Biochemist: The target is a DUF3168 domain-containing protein from Aeromonas.

Target sequence: MDVLTALAGYLESRGVGKVGKSIFVSEMPNETEGILLFITGEGLQRHTDVSRYFRGTVFVATRARGYQRSGDIAKAVFDVMDFEGLAANGMRILICQPEALPSPFGRDESGFTEWLSSYELALTIE

Starting minibinder: MSEQIIRIAIRLARYIKDHPMTDLDQKERLLKQLRQLAKMIRAAGENSDDYREFERLAEEVLESQ

This is the structural model for those sequences.
Amino acid sequence: MDVLTALAGYLESRGVGKVGKSIFVSEMPNETEGILLFITGEGLQRHTDVSRYFRGTVFVATRARGYQRSGDIAKAVFDVMDFEGLAANGMRILICQPEALPSPFGRDESGFTEWLSSYELALTIE
Amino acid sequence: MSEQIIRIAIRLARYIKDHPMTDLDQKERLLKQLRQLAKMIRAAGENSDDYREFERLAEEVLESQ
């Protein structure tokens, strides 16, 4: 079980998209609009004070044709990635909070406008 | 590490290099994200053409700040 799958399901449950069609974990198809969730190469790190307690950062890249449309998708993710208490996949996500507003950063090879945002997570494994 | 994530990081670095920003808050957000991505990519220990391109570009961008 991993945290990215839990977050993808959460986004779907909040009406942001569909897992496997517009919400993807770690890799997404070429020339596809949508939302890509990925985590730092260090992964979740154990907090020294509490056993089974982990913290980390999740990145969300969104892309679509058109600045307005891609920004609307990025905002939809941002609007729901601020929460406390989510139980999923043998984990309890204690807090998820944005580190900053989503930012546009250009276009990919397919001409999609891209936005990047990042979210601080704290969780326990049950 | 997915090559897709490294290519996202390359595009971010290139964007910061090629687009002067007067919004200092936006610039700092992008630079913070670039630093986080660089740390992630370096920790992955990759040795690909995209990895080397990213490292060169990120060093150029971050040292100019």

Structural biologist: All the structures and binding outcomes here are computed predictions, not experimental measurements.

Biochemist: The first step is I8V, where the binder's helix 1 rests on target F105. What is the predicted effect on binding?

Structural biologist: Decline. Valine still meets F105 and also touches target A61, but with one carbon fewer it probably fills this hydrophobic space less well. I8 stays.

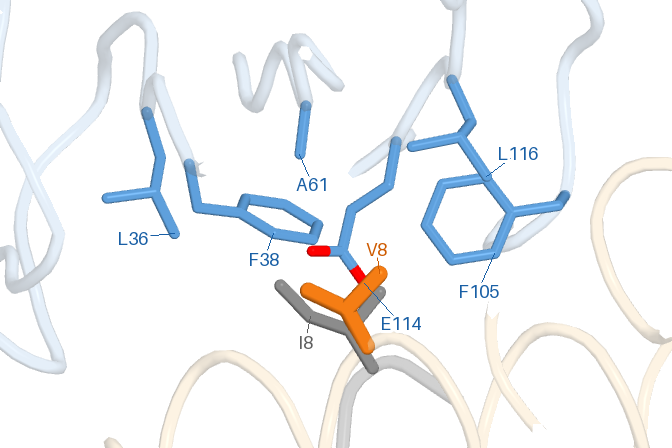
I8V, with the old side chain gray, the new one orange, and target residues including F38, A61 and F105 blue. Throughout, dashed lines are the polar contacts of just the one model drawn; only those that persist from model to model count as bonds in the text.

Biochemist: In helix 2, binder R29 touches target A100 and hydrogen-bonds to S103, while binder K32 grazes target E99. Any binding benefit from R29N+K32I?

Structural biologist: Yes, a predicted benefit, and both carry forward. N29 lies against target A100 and L101, and I32 against A100. Shorter, uncharged side chains may suit this nonpolar patch, though neither substitution can be credited alone.

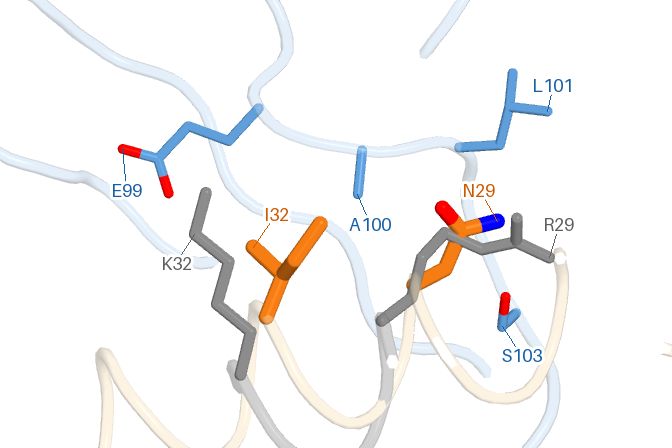
R29N+K32I beside target E99, A100, L101 and S103.

Biochemist: Back to binder I8, on target F105. Will the target be bound less tightly after I8D?

Structural biologist: Yes, far less tightly than by the best design so far, the prediction says. No reliable binding arrangement emerges, plausibly because burying a carboxylate against an aromatic ring is costly. I8 stays.

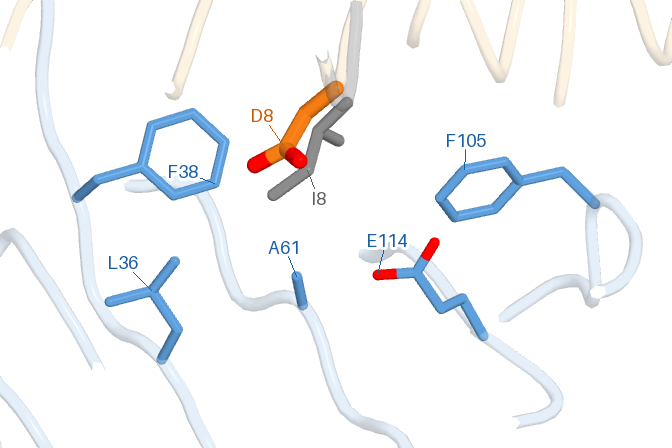
I8D overlaid on the earlier design's pose, near target F38, F105 and E114.

Biochemist: Binder M40 touches target T40 and F59, and its backbone hydrogen-bonds to that of target G41. Is the M40K variant going to bind worse?

Structural biologist: Yes, it is predicted to, so M40 remains. Lysine keeps the T40 and F59 contacts but loses the backbone bond. Its charge may sit less comfortably there than neutral methionine does.

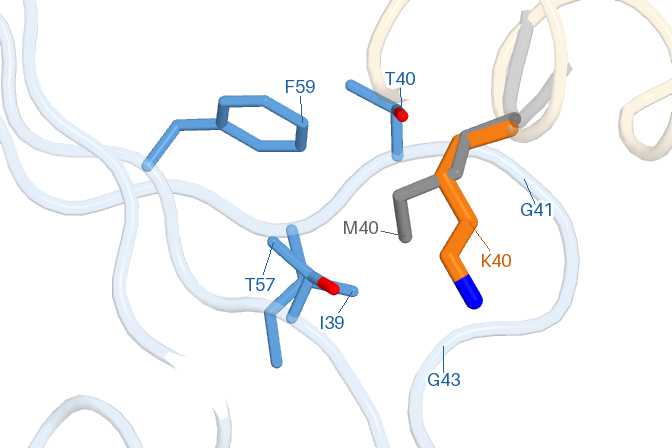
M40K with target T40, G41 and F59.

Biochemist: Binder L12 touches target F105, I32 touches target A100, and L37 lies on target F38 and F59. What does L12A+I32V+L37D do to the strength of the complex?

Structural biologist: It greatly weakens the modelled complex and is dropped. The binder can no longer be placed with confidence. Aspartate facing aromatic rings is a suspect, but the other substitutions also remove hydrophobic bulk.

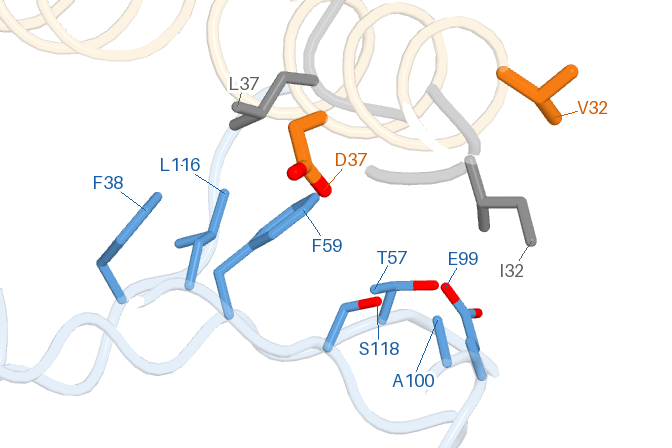
L37D and I32V overlaid on the earlier design's pose, near target F38, F59 and A100.

Biochemist: Binder Q4 hydrogen-bonds to the target's M28 backbone and touches its L36. How would you sum up the predicted effect of Q4N?

Structural biologist: A decline, so Q4 stays. Asparagine keeps the hydrogen bond but loses L36, suggesting that reach matters here.

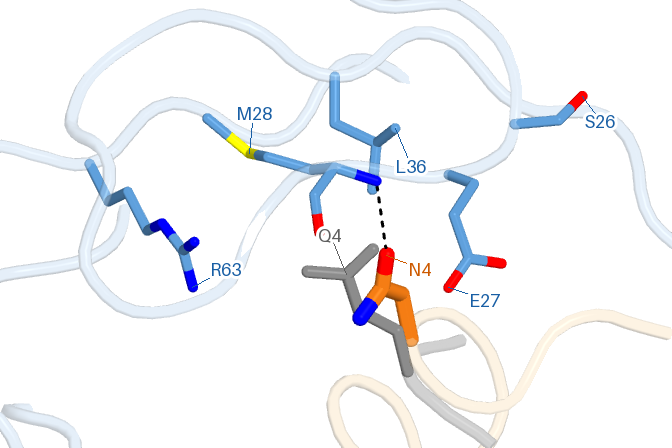
Q4N near target S26, M28 and L36.

Biochemist: Starting from that same glutamine, on target M28 and L36, is there any benefit from Q4W?

Structural biologist: No predicted benefit, and no harm. Tryptophan preserves those interactions and adds target E27 and N30, while binder N29 and I32 lose touch with target A100. The gains and losses may cancel. Q4 is retained.

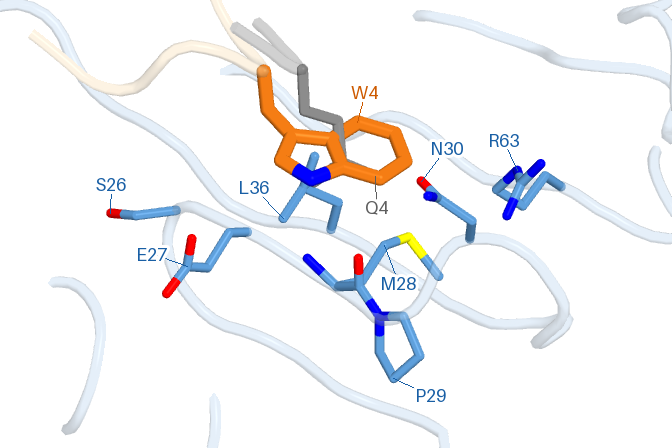
Q4W near target E27, M28, N30 and L36.

Biochemist: Besides Q4 on target M28 and L36, binder Q36 touches target F59 and hydrogen-bonds to E99, and binder A44 skims target G41. Will binding be looser after Q4L+Q36F+A44Q?

Structural biologist: Yes, much looser by prediction, and none is kept. There is no trustworthy complex to inspect. Phenylalanine cannot replace glutamine's bond to E99, which might contribute, but the causes aren't separable.

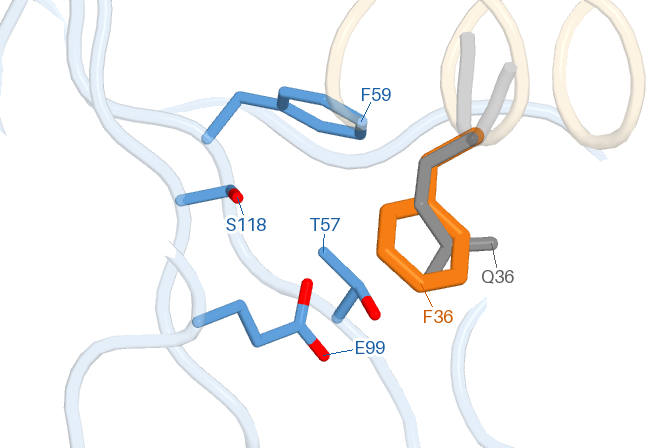
Q36F with target T57, F59, E99 and S118.

Biochemist: Binder R11, L12 and Y15 gather around target F105. R11 also touches target D108 and forms a salt bridge with E114, and Y15 meets target G106. Is R11Y+L12F+Y15Q going to bind worse?

Structural biologist: Yes, far worse in the prediction, with no convincing placement, so it is discarded. Removing the positive charge while reshaping the surface around F105 probably disrupts too much.

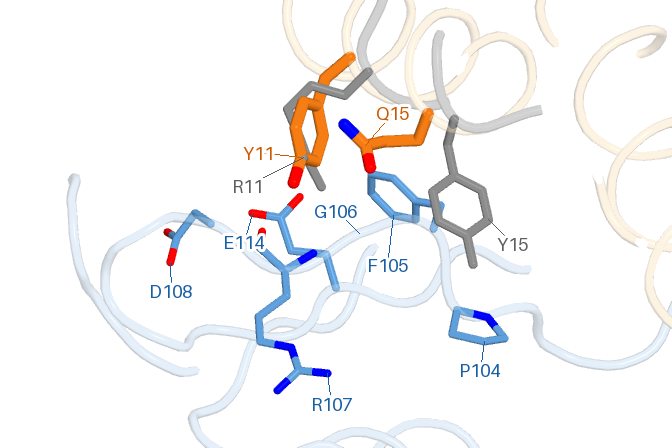
R11Y and Y15Q near target F105, G106, D108 and E114.

Biochemist: Binder M1, at the chain's tip, touches target T40. What does M1H do to the complex's strength?

Structural biologist: Nothing notable is predicted, and M1 stays. Histidine only brushes target S26 and E27, so the original contact seems dispensable.

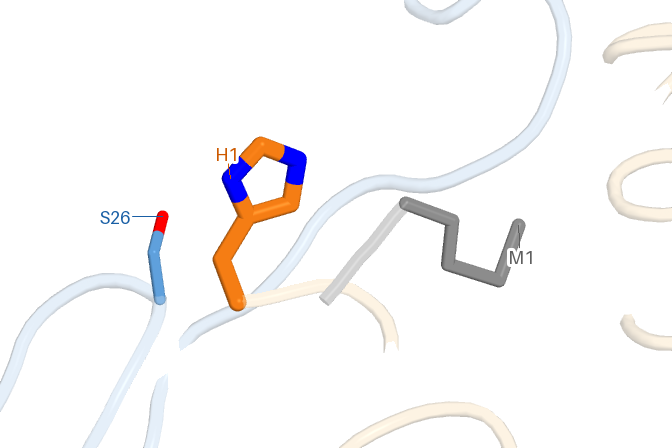
M1H near target S26, with the old binder overlaid on the new pose.

Biochemist: Binder Y15 covers target F105 and G106. A verdict on the predicted consequence of Y15N?

Structural biologist: Decline. Asparagine still touches F105 and hydrogen-bonds to its backbone, but loses G106. The new bond apparently can't replace the ring's broad surface. Y15 remains.

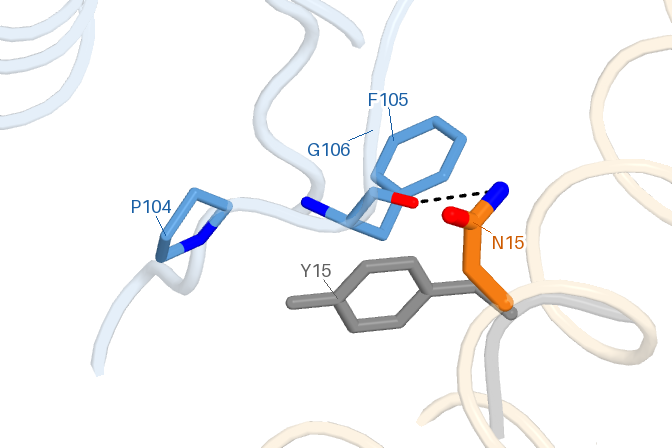
Y15N beside target P104, F105 and G106.

Biochemist: Binder Q36 leans on target F59 and hydrogen-bonds to E99. Any gain from Q36K?

Structural biologist: Yes, a predicted gain, making this the best design so far. Lysine keeps F59, lies along E99 and forms a salt bridge with it. Its hydrocarbon stem likely suits the ring while its charged tip complements the acid.

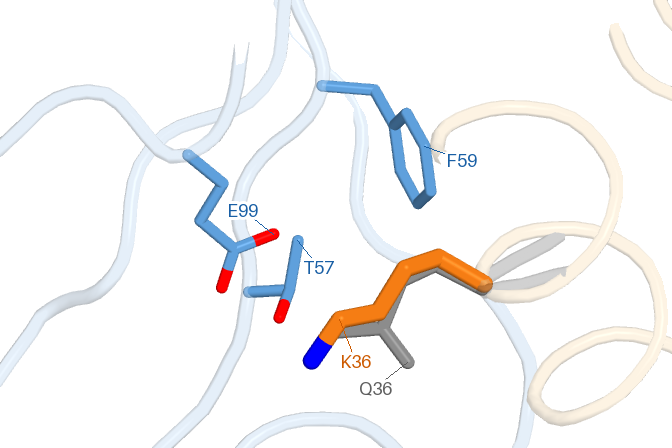
Q36K with target T57, F59 and E99.

Biochemist: Binder D25, in helix 2, has no consistent partner on the target. Will the target be held less tightly after D25E?

Structural biologist: No, about equally tightly, as modelled. Glutamate just reaches target L101, and binder Q26 gains a hydrogen bond to the target's P104 backbone, apparently to little effect. D25 stays.

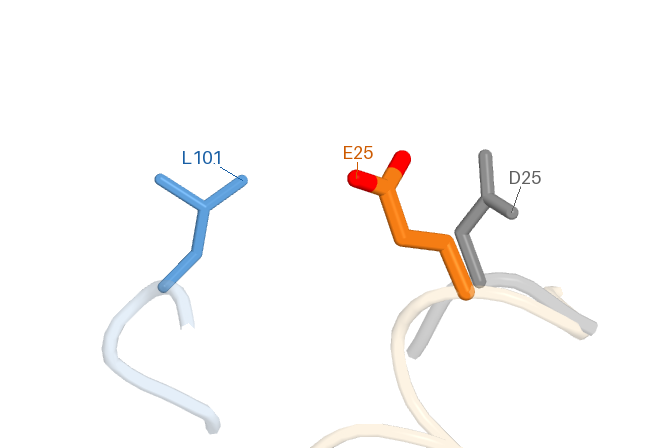
D25E near target L101.

Biochemist: Binder A44, late in helix 2, now makes no lasting target contact. Is A44I going to bind worse?

Structural biologist: No, it is expected to bind better, and it carries forward. Isoleucine reaches target G41, while binder I32, Q33 and K36 gain contacts with target E99, F59 and T57 respectively. Binder L37 loses target F38. The added bulk may settle the helix more favorably overall.

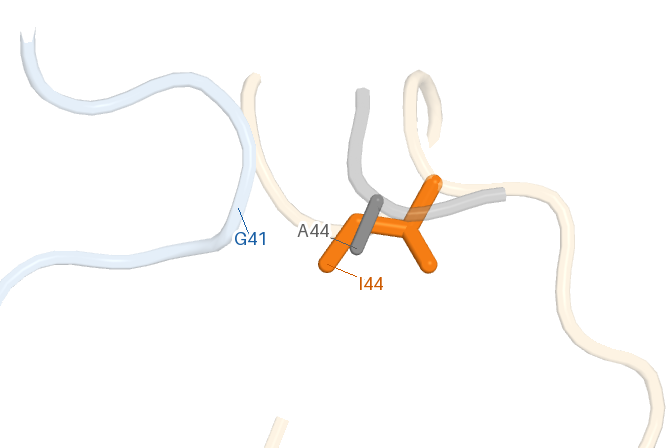
A44I beside target G41.

Biochemist: Binder Q4 bonds to the target's M28 backbone, and I8 touches target F105. Binder Q33 contacts target F59, A100 and the L116 to S118 strand, hydrogen-bonding to that strand's backbone. What does Q4A+I8L+Q33L do to the complex?

Structural biologist: It weakens it sharply in the prediction and is rejected. A4 loses its hold, L8 keeps F105, and L33 retains F59, L116 and S117 but no hydrogen bonds. Binder R11 also comes close to the like-charged target R63. Any of these changes could contribute.

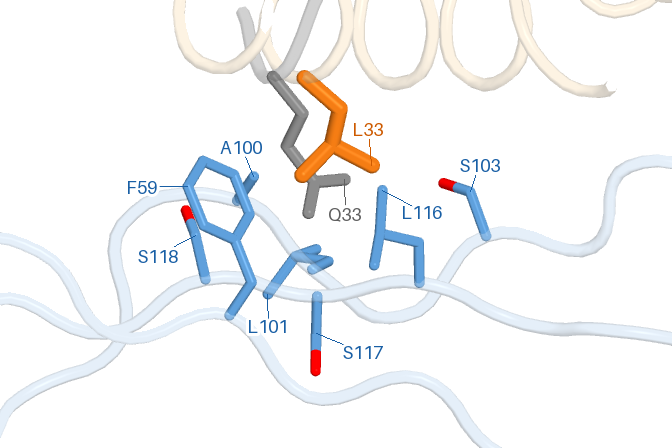
Q33L near target F59, A100, L116, S117 and S118.

Biochemist: Binder K36 now touches target T57 and F59, hydrogen-bonds to T57, and forms salt bridges with target E99 and E120. Briefly, what is the consequence of K36G?

Structural biologist: A steep predicted decline, so K36 stays. Only a faint contact with F59 survives. Losing the charge pairing is a likely cause, and glycine may also loosen the helix.

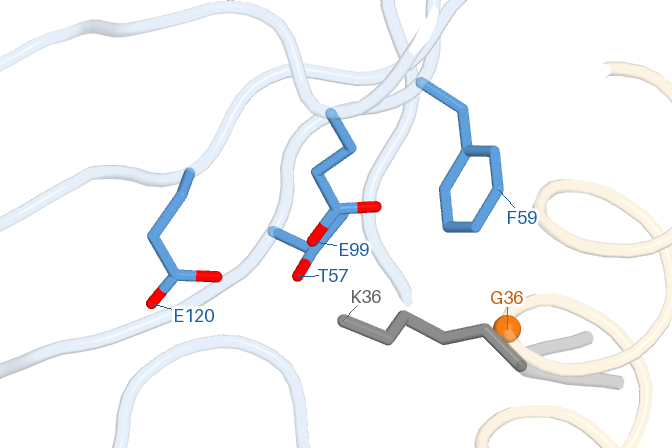
K36G with target T57, F59, E99 and E120.

Biochemist: Binder D18 in helix 1 and R52 in helix 3 don't regularly touch the target. Any benefit from D18E+R52K?

Structural biologist: None. It's a predicted liability and is dropped. Neither new residue engages the target. Binder Q33 loses target F59 and its bond to the S118 backbone, but the contacts don't explain why.

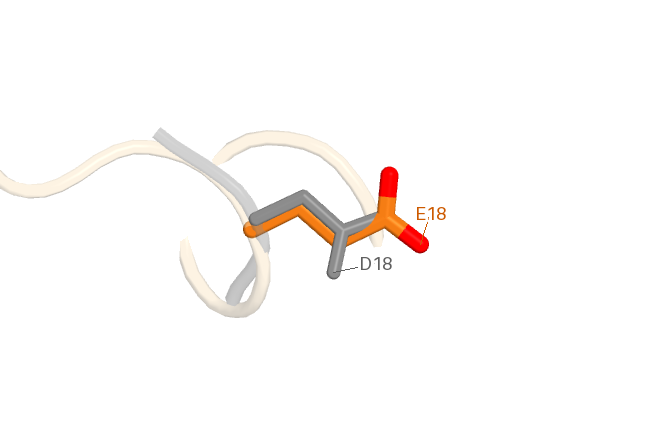
D18E, with no target residue close enough to be drawn.

Biochemist: Binder D25 and loop residue S48 have no stable target partners, while Q33 contacts target F59 and A100 and bonds to the L116 to S118 backbone. Will the target be bound less tightly after D25E+Q33M+S48T?

Structural biologist: No, more tightly by prediction, and all three are kept. M33 touches the same neighbors without the hydrogen bonds, and T48 stays clear of the target. E25 grazes target L101 and binder Q26 bonds to target P104, as happens with D25E alone. Since that step makes little difference, flexible methionine fitting a largely nonpolar site is a plausible explanation, but it isn't isolated.

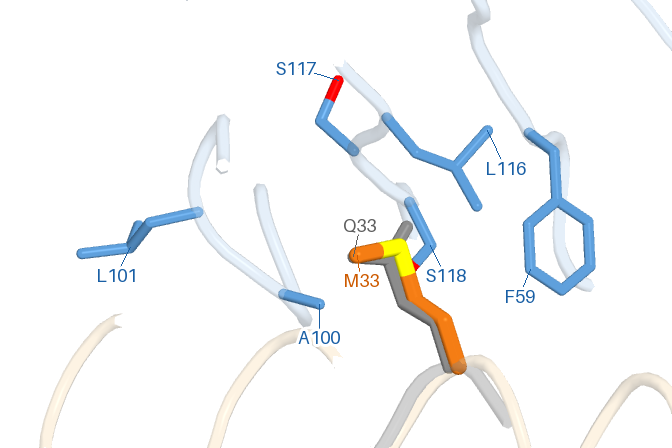
Q33M near target F59, A100, L116, S117 and S118.

Biochemist: Binder R11 touches target D108 and pairs with E109 and E114. Binder N29 touches target A100 and L101, bonding to the latter's backbone, and M33 spans target F59, A100 and L116 to S118. Is R11K+N29Q+M33L going to bind worse?

Structural biologist: Yes, predicted binding is far worse, so none is kept. K11 moves onto target F105 and G106, keeping E114 but losing D108 and E109. Q29 keeps A100 and the backbone bond but no longer nestles against L101, and L33 loses F59 and A100. Binder Q26 and L30 also let go of target P104 and F105 respectively. The cost may be spread across these losses.

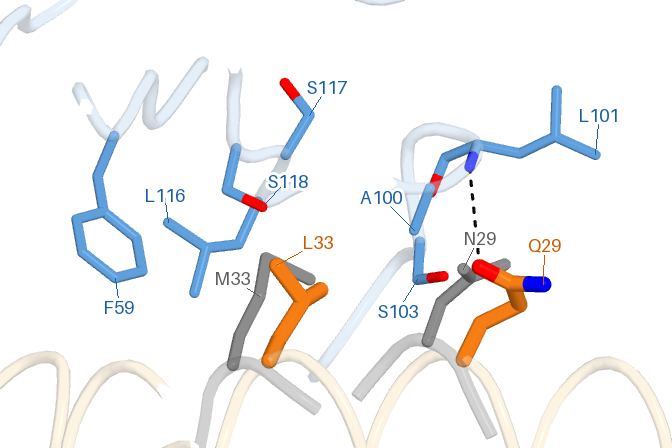
M33L and N29Q near target F59, A100, L101 and L116.

Biochemist: Which design is best overall?

Structural biologist: The one carrying D25E+R29N+K32I+Q33M+Q36K+A44I+S48T. It is predicted to bind far better than the start, with a confidently modelled interface.

Final sequence: MSEQIIRIAIRLARYIKDHPMTDLEQKENLLIMLRKLAKMIRAIGENTDDYREFERLAEEVLESQ

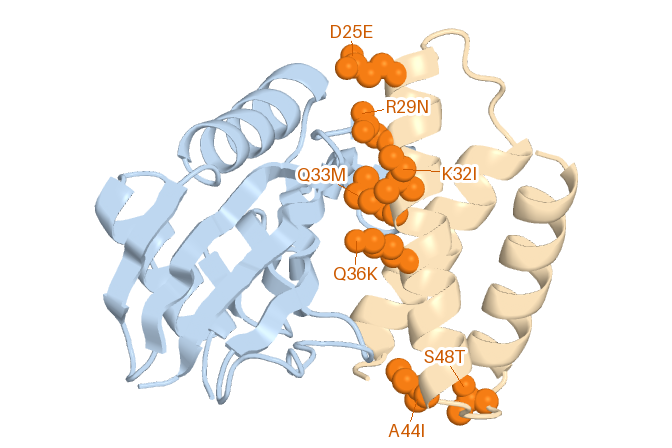
The final complex, with the target pale blue, the binder pale orange, and side chains that differ from the start as orange spheres.

Biochemist: So what does this target want from a binder?

Structural biologist: The predictions favor two helices laid across the target's strands, with hydrophobic side chains on its phenylalanines and positive charges at its acidic patches. On helix 1, they favor keeping I8, L12 and aromatic Y15 around target F105, and a residue with glutamine's reach at position 4. Binder I5 covers target F38, and R11 pairs with target E109 and E114.

On helix 2, the clearest preferences are lysine at 36, for target E99 and E120, and isoleucine at 44, for target G41. Small, polar N29, hydrophobic I32 and flexible M33 around target A100 are favored too, though only as parts of combined substitutions. Nonpolar L37 and M40 rest on target F59 and T40.

The predictions argue against putting charge at hydrophobic positions 8 and 40, and possibly 37, and against shortening the side chains at 4, 8, 15 or 36. Leucine at 33 appears only in combinations that fare much worse, so it also deserves caution.